The target was a MoaD/ThiS family protein from the TACK group.

Target sequence: MKKVIIRFVSVFAEKLGNERIVELDDNATLNDLIKLISRELEDVKTKGLIYVNYRFPEEGQFLNDGDVVLIMPLYAGG

Starting nanobody, numbered sequentially along the chain: EVQLVESGGGLVQPGGSLRLSCAASGFTISNYYMGWFRQAPGQEREFVAAIADPSDPTDYSDSAEGRFTISRDNAKNTVYLQMNSLKPEDTGVYFCARMDLGPDLGPRFVWGQGTQVTVSS

Predicted structure:
Amino acid sequence: MKKVIIRFVSVFAEKLGNERIVELDDNATLNDLIKLISRELEDVKTKGLIYVNYRFPEEGQFLNDGDVVLIMPLYAGG
Amino acid sequence: EVQLVESGGGLVQPGGSLRLSCAASGFTISNYYMGWFRQAPGQEREFVAAIADPSDPTDYSDSAEGRFTISRDNAKNTVYLQMNSLKPEDTGVYFCARMDLGPDLGPRFVWGQGTQVTVSS
Repeated sequence: MKKVIIRFVSVFAEKLGNERIVELDDNATLNDLIKLISRELEDVKTKGLIYVNYRFPEEGQFLNDGDVVLIMPLYAGG
Repeated sequence: EVQLVESGGGLVQPGGSLRLSCAASGFTISNYYMGWFRQAPGQEREFVAAIADPSDPTDYSDSAEGRFTISRDNAKNTVYLQMNSLKPEDTGVYFCARMDLGPDLGPRFVWGQGTQVTVSS
């Protein structure tokens, strides 16, 4: 099991909280994490940009213990 | 340095089509979220479309959905916007953008110079 930290920014933080710790299988990918929370993300009604450890994620990226997944609004907004 | 150069704009009749191109230099587009925005005179820039990886391919504004298609060619380091069924309200300057993570963890954009699209009979 791996622990990953999700940080939500701006409108995502307002609706979902600032931070969430998620336990995942050892072979979990970013896509697996996004699927777990996809319904909550859709309820925010804005698209999110997703960064892993503050970098643009690679296709098929695996998540490691202690990774930080940042989710912020797609639009310039404040 | 980082540059985005848009092309493909022009004058077109309502119902027509245009394909915009955004040639990127100084960075690799596959490492970033890329998008198109537009600005009518006297208005703020508004979101049109974005293309993202790894499995979240595209997002569109309500006005663009169903008519516009964003795509990219990583080998040419170029982003495209195919615009179909154009309407007079689509008139404006279209900007390509690289959407970065700013130091305050908010969005930061790198903009191109824009290409004019005019939809008029």

All structures and binding outcomes below were predicted by computer rather than measured.

Trial 1 introduced M99I/P107L into CDR3 of the starting design, and the modelled interface improved. Binder L107 kept the proline's contact with target M72 and also reached L49. Binder I99 only grazed the target, whereas methionine had packed against target L74 and made a backbone hydrogen bond to Y51. Wider hydrophobic coverage may have outweighed that loss, but neither swap was tested alone. This variant became the reference, the best design so far and the basis for the next trial.

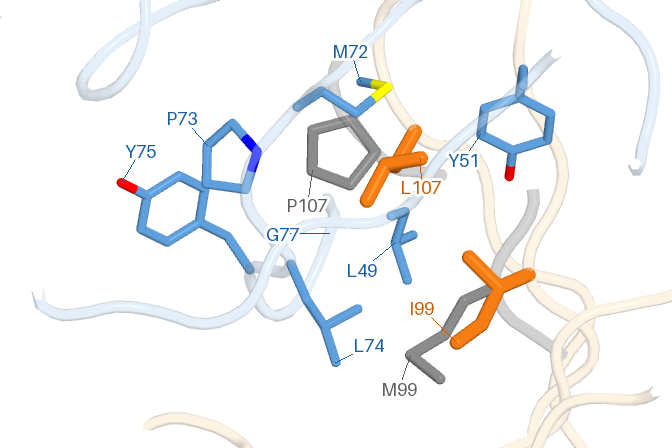
M99I/P107L near target L49, Y51, M72 and L74, with old side chains gray, new ones orange and target residues blue. Only one of the repeated predictions is pictured each time, with dashes for its possible hydrogen bonds; only those that persist from model to model count as bonds in the text.

Trial 2 made the CDR2 swap P57W, and the predicted effect was positive. The binder's proline had made no steady contact, whereas tryptophan lay against target K47 and L49 and hydrogen-bonded to the G48 backbone. Binder T58 and D59 gained hydrogen bonds to target K47 and T46, respectively, although binder P54 and F109 lost some packing. The large indole probably anchored CDR2 to this target loop. The swap was carried forward.

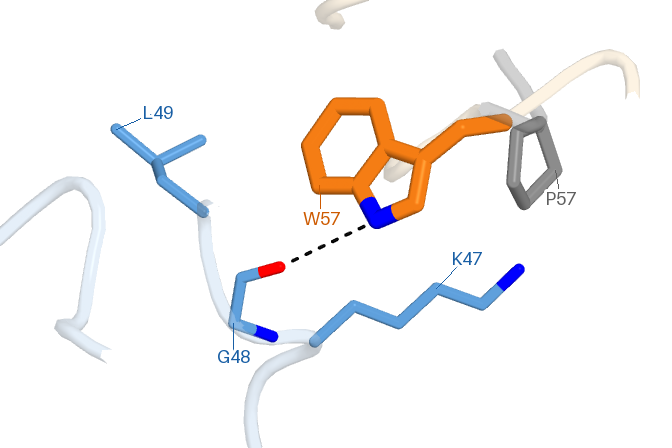
Binder P57W beside target K47, G48 and L49.

In trial 3, N31S in CDR1 left the prediction essentially unchanged. Asparagine and serine both merely brushed target F56, so there was apparently little to gain or lose. The reference kept N31.

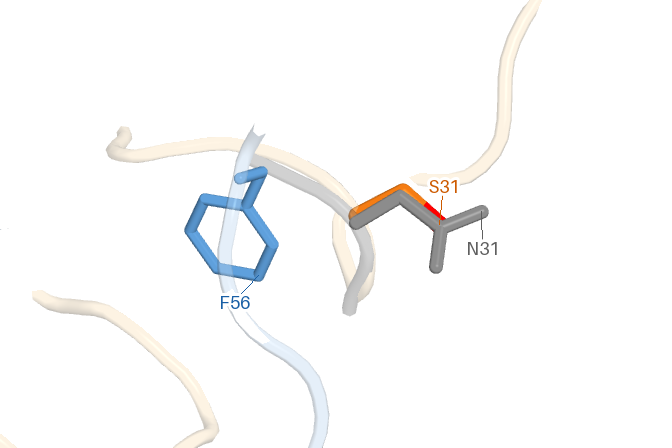
Binder N31S with target F56.

Trial 4 tested P54N in CDR2, which was predicted to be very harmful. Binder P54 had rested against target F56 and P57, and the variant could not be placed on the target with confidence. The rigid, nonpolar proline may have both shaped the loop and suited those rings better than a polar amide. The swap was dropped.

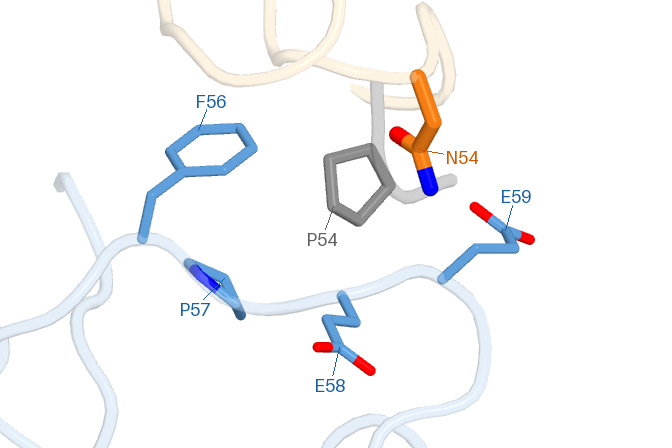
P54N laid onto the reference pose, with target F56, P57, E58 and E59.

With S55L in CDR2, trial 5 came out far ahead in the prediction. Serine had only skimmed target N31 and E59, while leucine packed against L30 and N31 on a target helix. Binder P54 and W57 gained packing on target E58 and G48, respectively, though binder D59 lost its hydrogen bond to target T46. The longer, nonpolar side chain seemed to extend the interface onto the helix. This became the new reference.

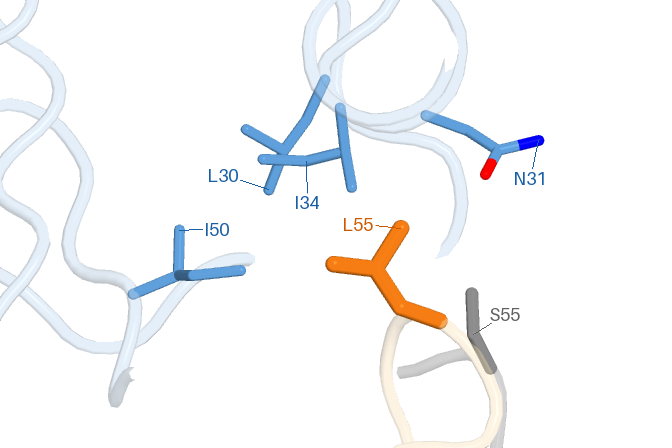
S55L among target L30, N31, I34 and I50.

Trial 6 combined Y33L/L55T, in CDR1 and CDR2, and the modelled interface deteriorated sharply. Binder Y33 had packed against target L49, Y51 and F56 and hydrogen-bonded to the I50 backbone, while binder L55 had contacted the helix. Leucine lacks tyrosine's ring and hydroxyl, and threonine is shorter and more polar than leucine, so either swap could have mattered. No reliable pose emerged, and the reference stood.

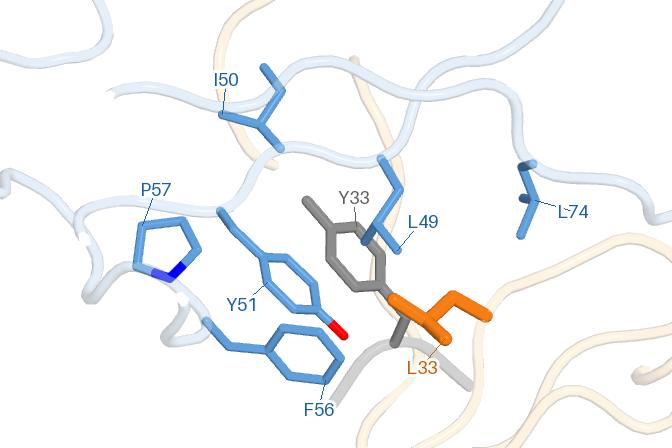
Y33L with target L49, I50, Y51 and F56.

For Y33I/D53N, again in CDR1 and CDR2, the predicted effect in trial 7 was strongly negative. Binder I33 still met target L49, Y51 and F56 but lost the hydrogen bond to I50. Binder position 53 stayed marginal, grazing target F56 instead of E59, and binder L55 and W57 each lost an interaction. The missing tyrosine hydroxyl was a plausible cause, although D53N may have contributed. Neither swap was kept.

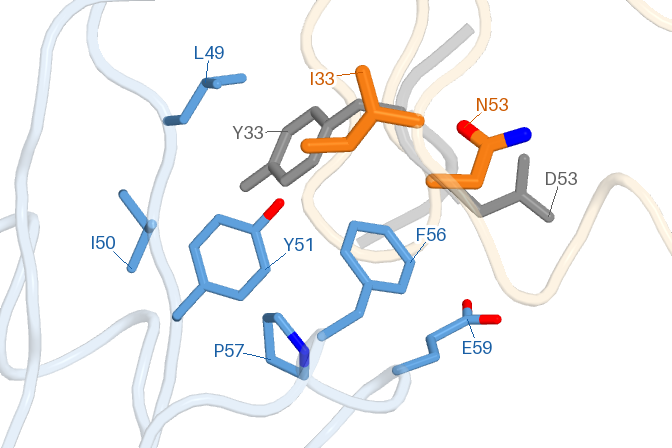
Y33I/D53N near target L49, I50, Y51, F56 and E59.

Trial 8 placed A50Y in CDR2 and came out far behind in the prediction. Alanine had scarcely reached target L74. Tyrosine packed against target L49 and L74 and hydrogen-bonded to the G48 backbone, but binder W57 lost its own bond to that backbone, and binder P54 and L55 lost packing. The bulky ring appeared to gain contacts at its neighbours' expense, and alanine was retained.

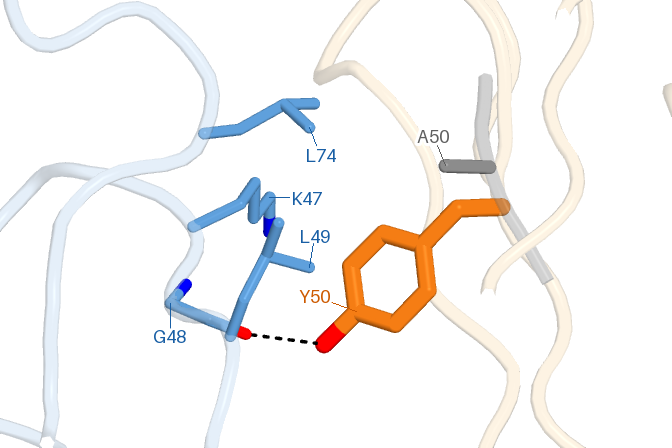
A50Y beside target K47, G48, L49 and L74.

The CDR2 swap in trial 9, D53H, was predicted to be harmful. Aspartate had made only glancing contact with the like-charged target E59, whereas histidine hydrogen-bonded to it. That exchange looked favorable, so the contacts did not explain the result. The reference kept D53.

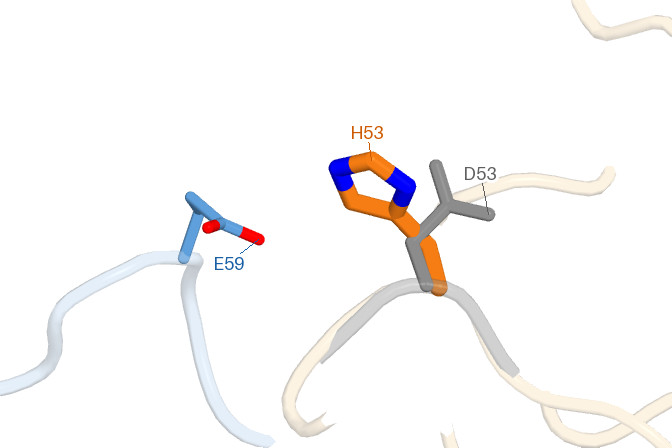
D53H with target E59.

In trial 10, L101D in CDR3 caused the modelled interface to deteriorate severely. Leucine had sat against target Y51, Y54, L70 and M72, and the variant yielded no trustworthy pose. Burying a carboxylate on this aromatic and aliphatic patch would probably strip it of water without supplying a charged partner. Leucine stayed.

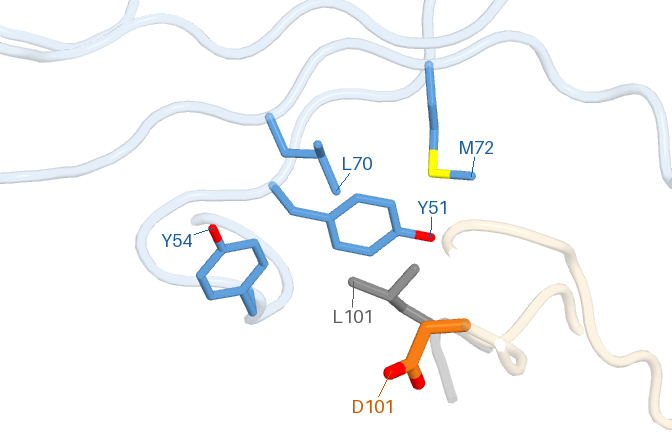
L101D laid onto the reference pose, with target Y51, Y54, L70 and M72.

Trial 11 paired a CDR2 and a CDR3 swap, A52L/L107P, with a large negative predicted effect. Binder A52 had packed against target F56, but the larger leucine found no lasting contact. Binder P107 kept target M72 and exchanged L49 and L74 for Y75. Binder W57 also lost its hold on target G48, and binder L55 lost target N31, suggesting that CDR2 had shifted. The two effects could not be separated, and both swaps were discarded.

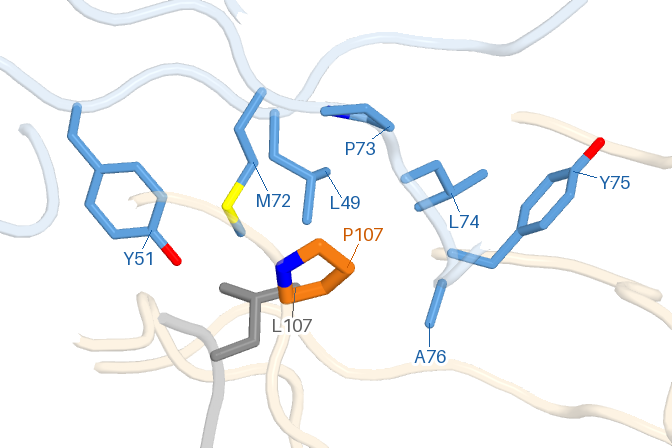
L107P near target L49, M72, L74 and Y75.

Trial 12 tested N31L in CDR1, which was predicted to be harmless but no help. Like asparagine and serine, leucine made only faint contact with target F56, consistent with a position at the rim of the interface. The reference was unchanged.

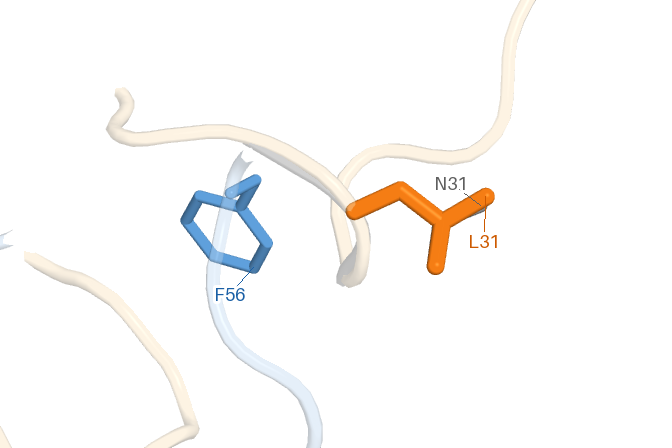
Binder N31L beside target F56.

In trial 13, the CDR2 variant D53K/P54R came out behind in the prediction. Binder K53 lacked even the aspartate's slight contact. Binder R54 kept the proline's packing on target F56 and E58, adding a salt bridge to E58 and a hydrogen bond to the target P57 backbone. However, binder L55 left the helix for target F56 and P57, which may have cost more than the polar contacts returned. The pair was not adopted.

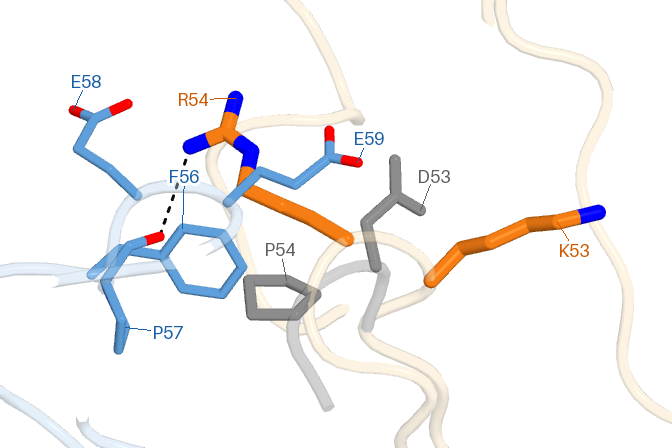
D53K/P54R with target F56, P57, E58 and E59.

Trial 14 made the CDR3 swap L107S, and the predicted effect was about neutral. Leucine's packing against target L49, M72 and L74 gave way to a hydrogen bond with the L74 backbone. That bond may have compensated, together with new contacts from binder F37 to target Y75 and from binder L105 to target L70. The reference kept L107.

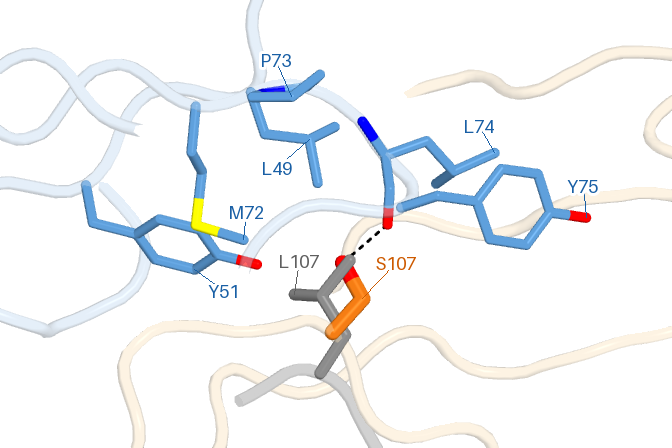
L107S near target L49, M72, L74 and Y75.

D53P, the CDR2 swap of trial 15, was predicted to be highly harmful. Proline lost the aspartate's light touch on target E59, and binder L55 no longer packed against target N31. With so little direct contact at stake, the likelier cause was a change in loop shape imposed by proline's restricted backbone. Aspartate was retained.

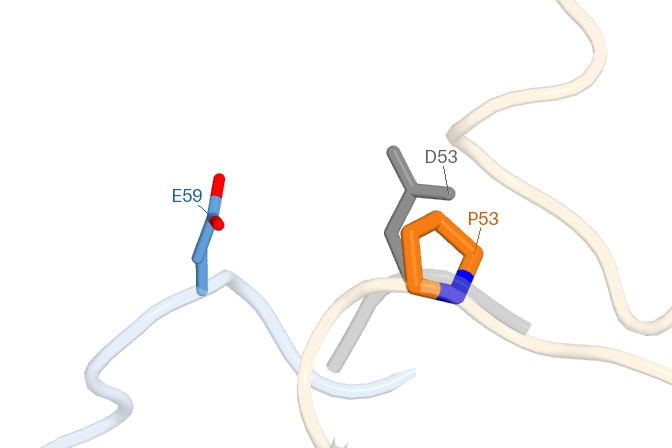
D53P beside target E59.

Trial 16, with L107I in CDR3, came out roughly level in the prediction. Isoleucine preserved the packing against target L49 and M72 but not L74, a contact that therefore seemed dispensable at this position. The swap was not carried forward.

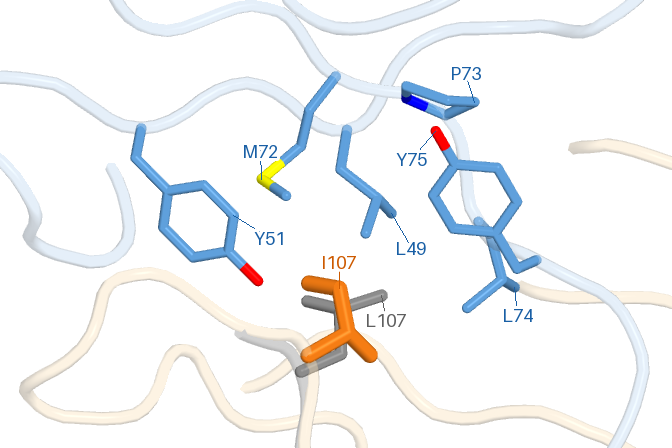
L107I near target L49, Y51, M72 and L74.

The best design overall was the trial 5 variant, carrying S55L/P57W/M99I/P107L. It came out far ahead of the start in the prediction, with a confidently modelled interface.

Final sequence: EVQLVESGGGLVQPGGSLRLSCAASGFTISNYYMGWFRQAPGQEREFVAAIADPLDWTDYSDSAEGRFTISRDNAKNTVYLQMNSLKPEDTGVYFCARIDLGPDLGLRFVWGQGTQVTVSS

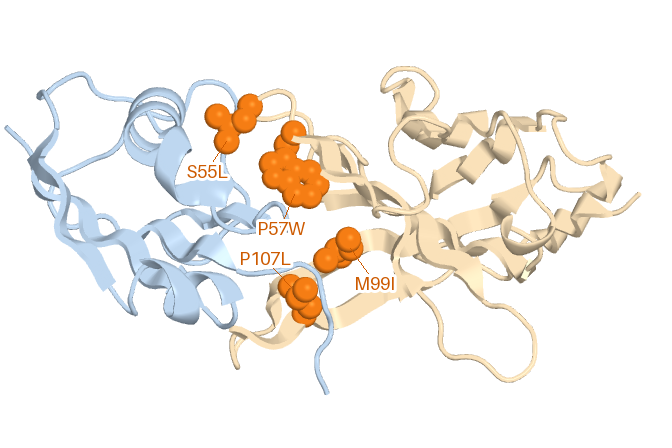
The whole final complex, with the target pale blue, the binder pale orange and side chains that differ from the start as orange spheres.

Against this target, the predictions favored hydrophobic packing supported by hydrogen bonds to the target backbone. The clearest preferences in the binder were leucine at 55 against the target helix, tryptophan at 57 along target K47 to L49, proline at 54 against target F56 and P57, and leucine at 101 on target Y51, Y54, L70 and M72. Tyrosine at 33, bonded to the target I50 backbone, also appeared important, although it was only replaced in paired swaps. Binder I99 and L107 were favored as a pair, but position 107 accepted serine or isoleucine about equally, and position 31 tolerated serine or leucine.

The predictions also favored keeping aspartate at binder position 53 and a small side chain at 50 and possibly 52. They disfavored a negative charge at 101, asparagine at 54, and CDR2 swaps that disturbed the contacts of binder L55 or W57, even when those swaps added a hydrogen bond or salt bridge.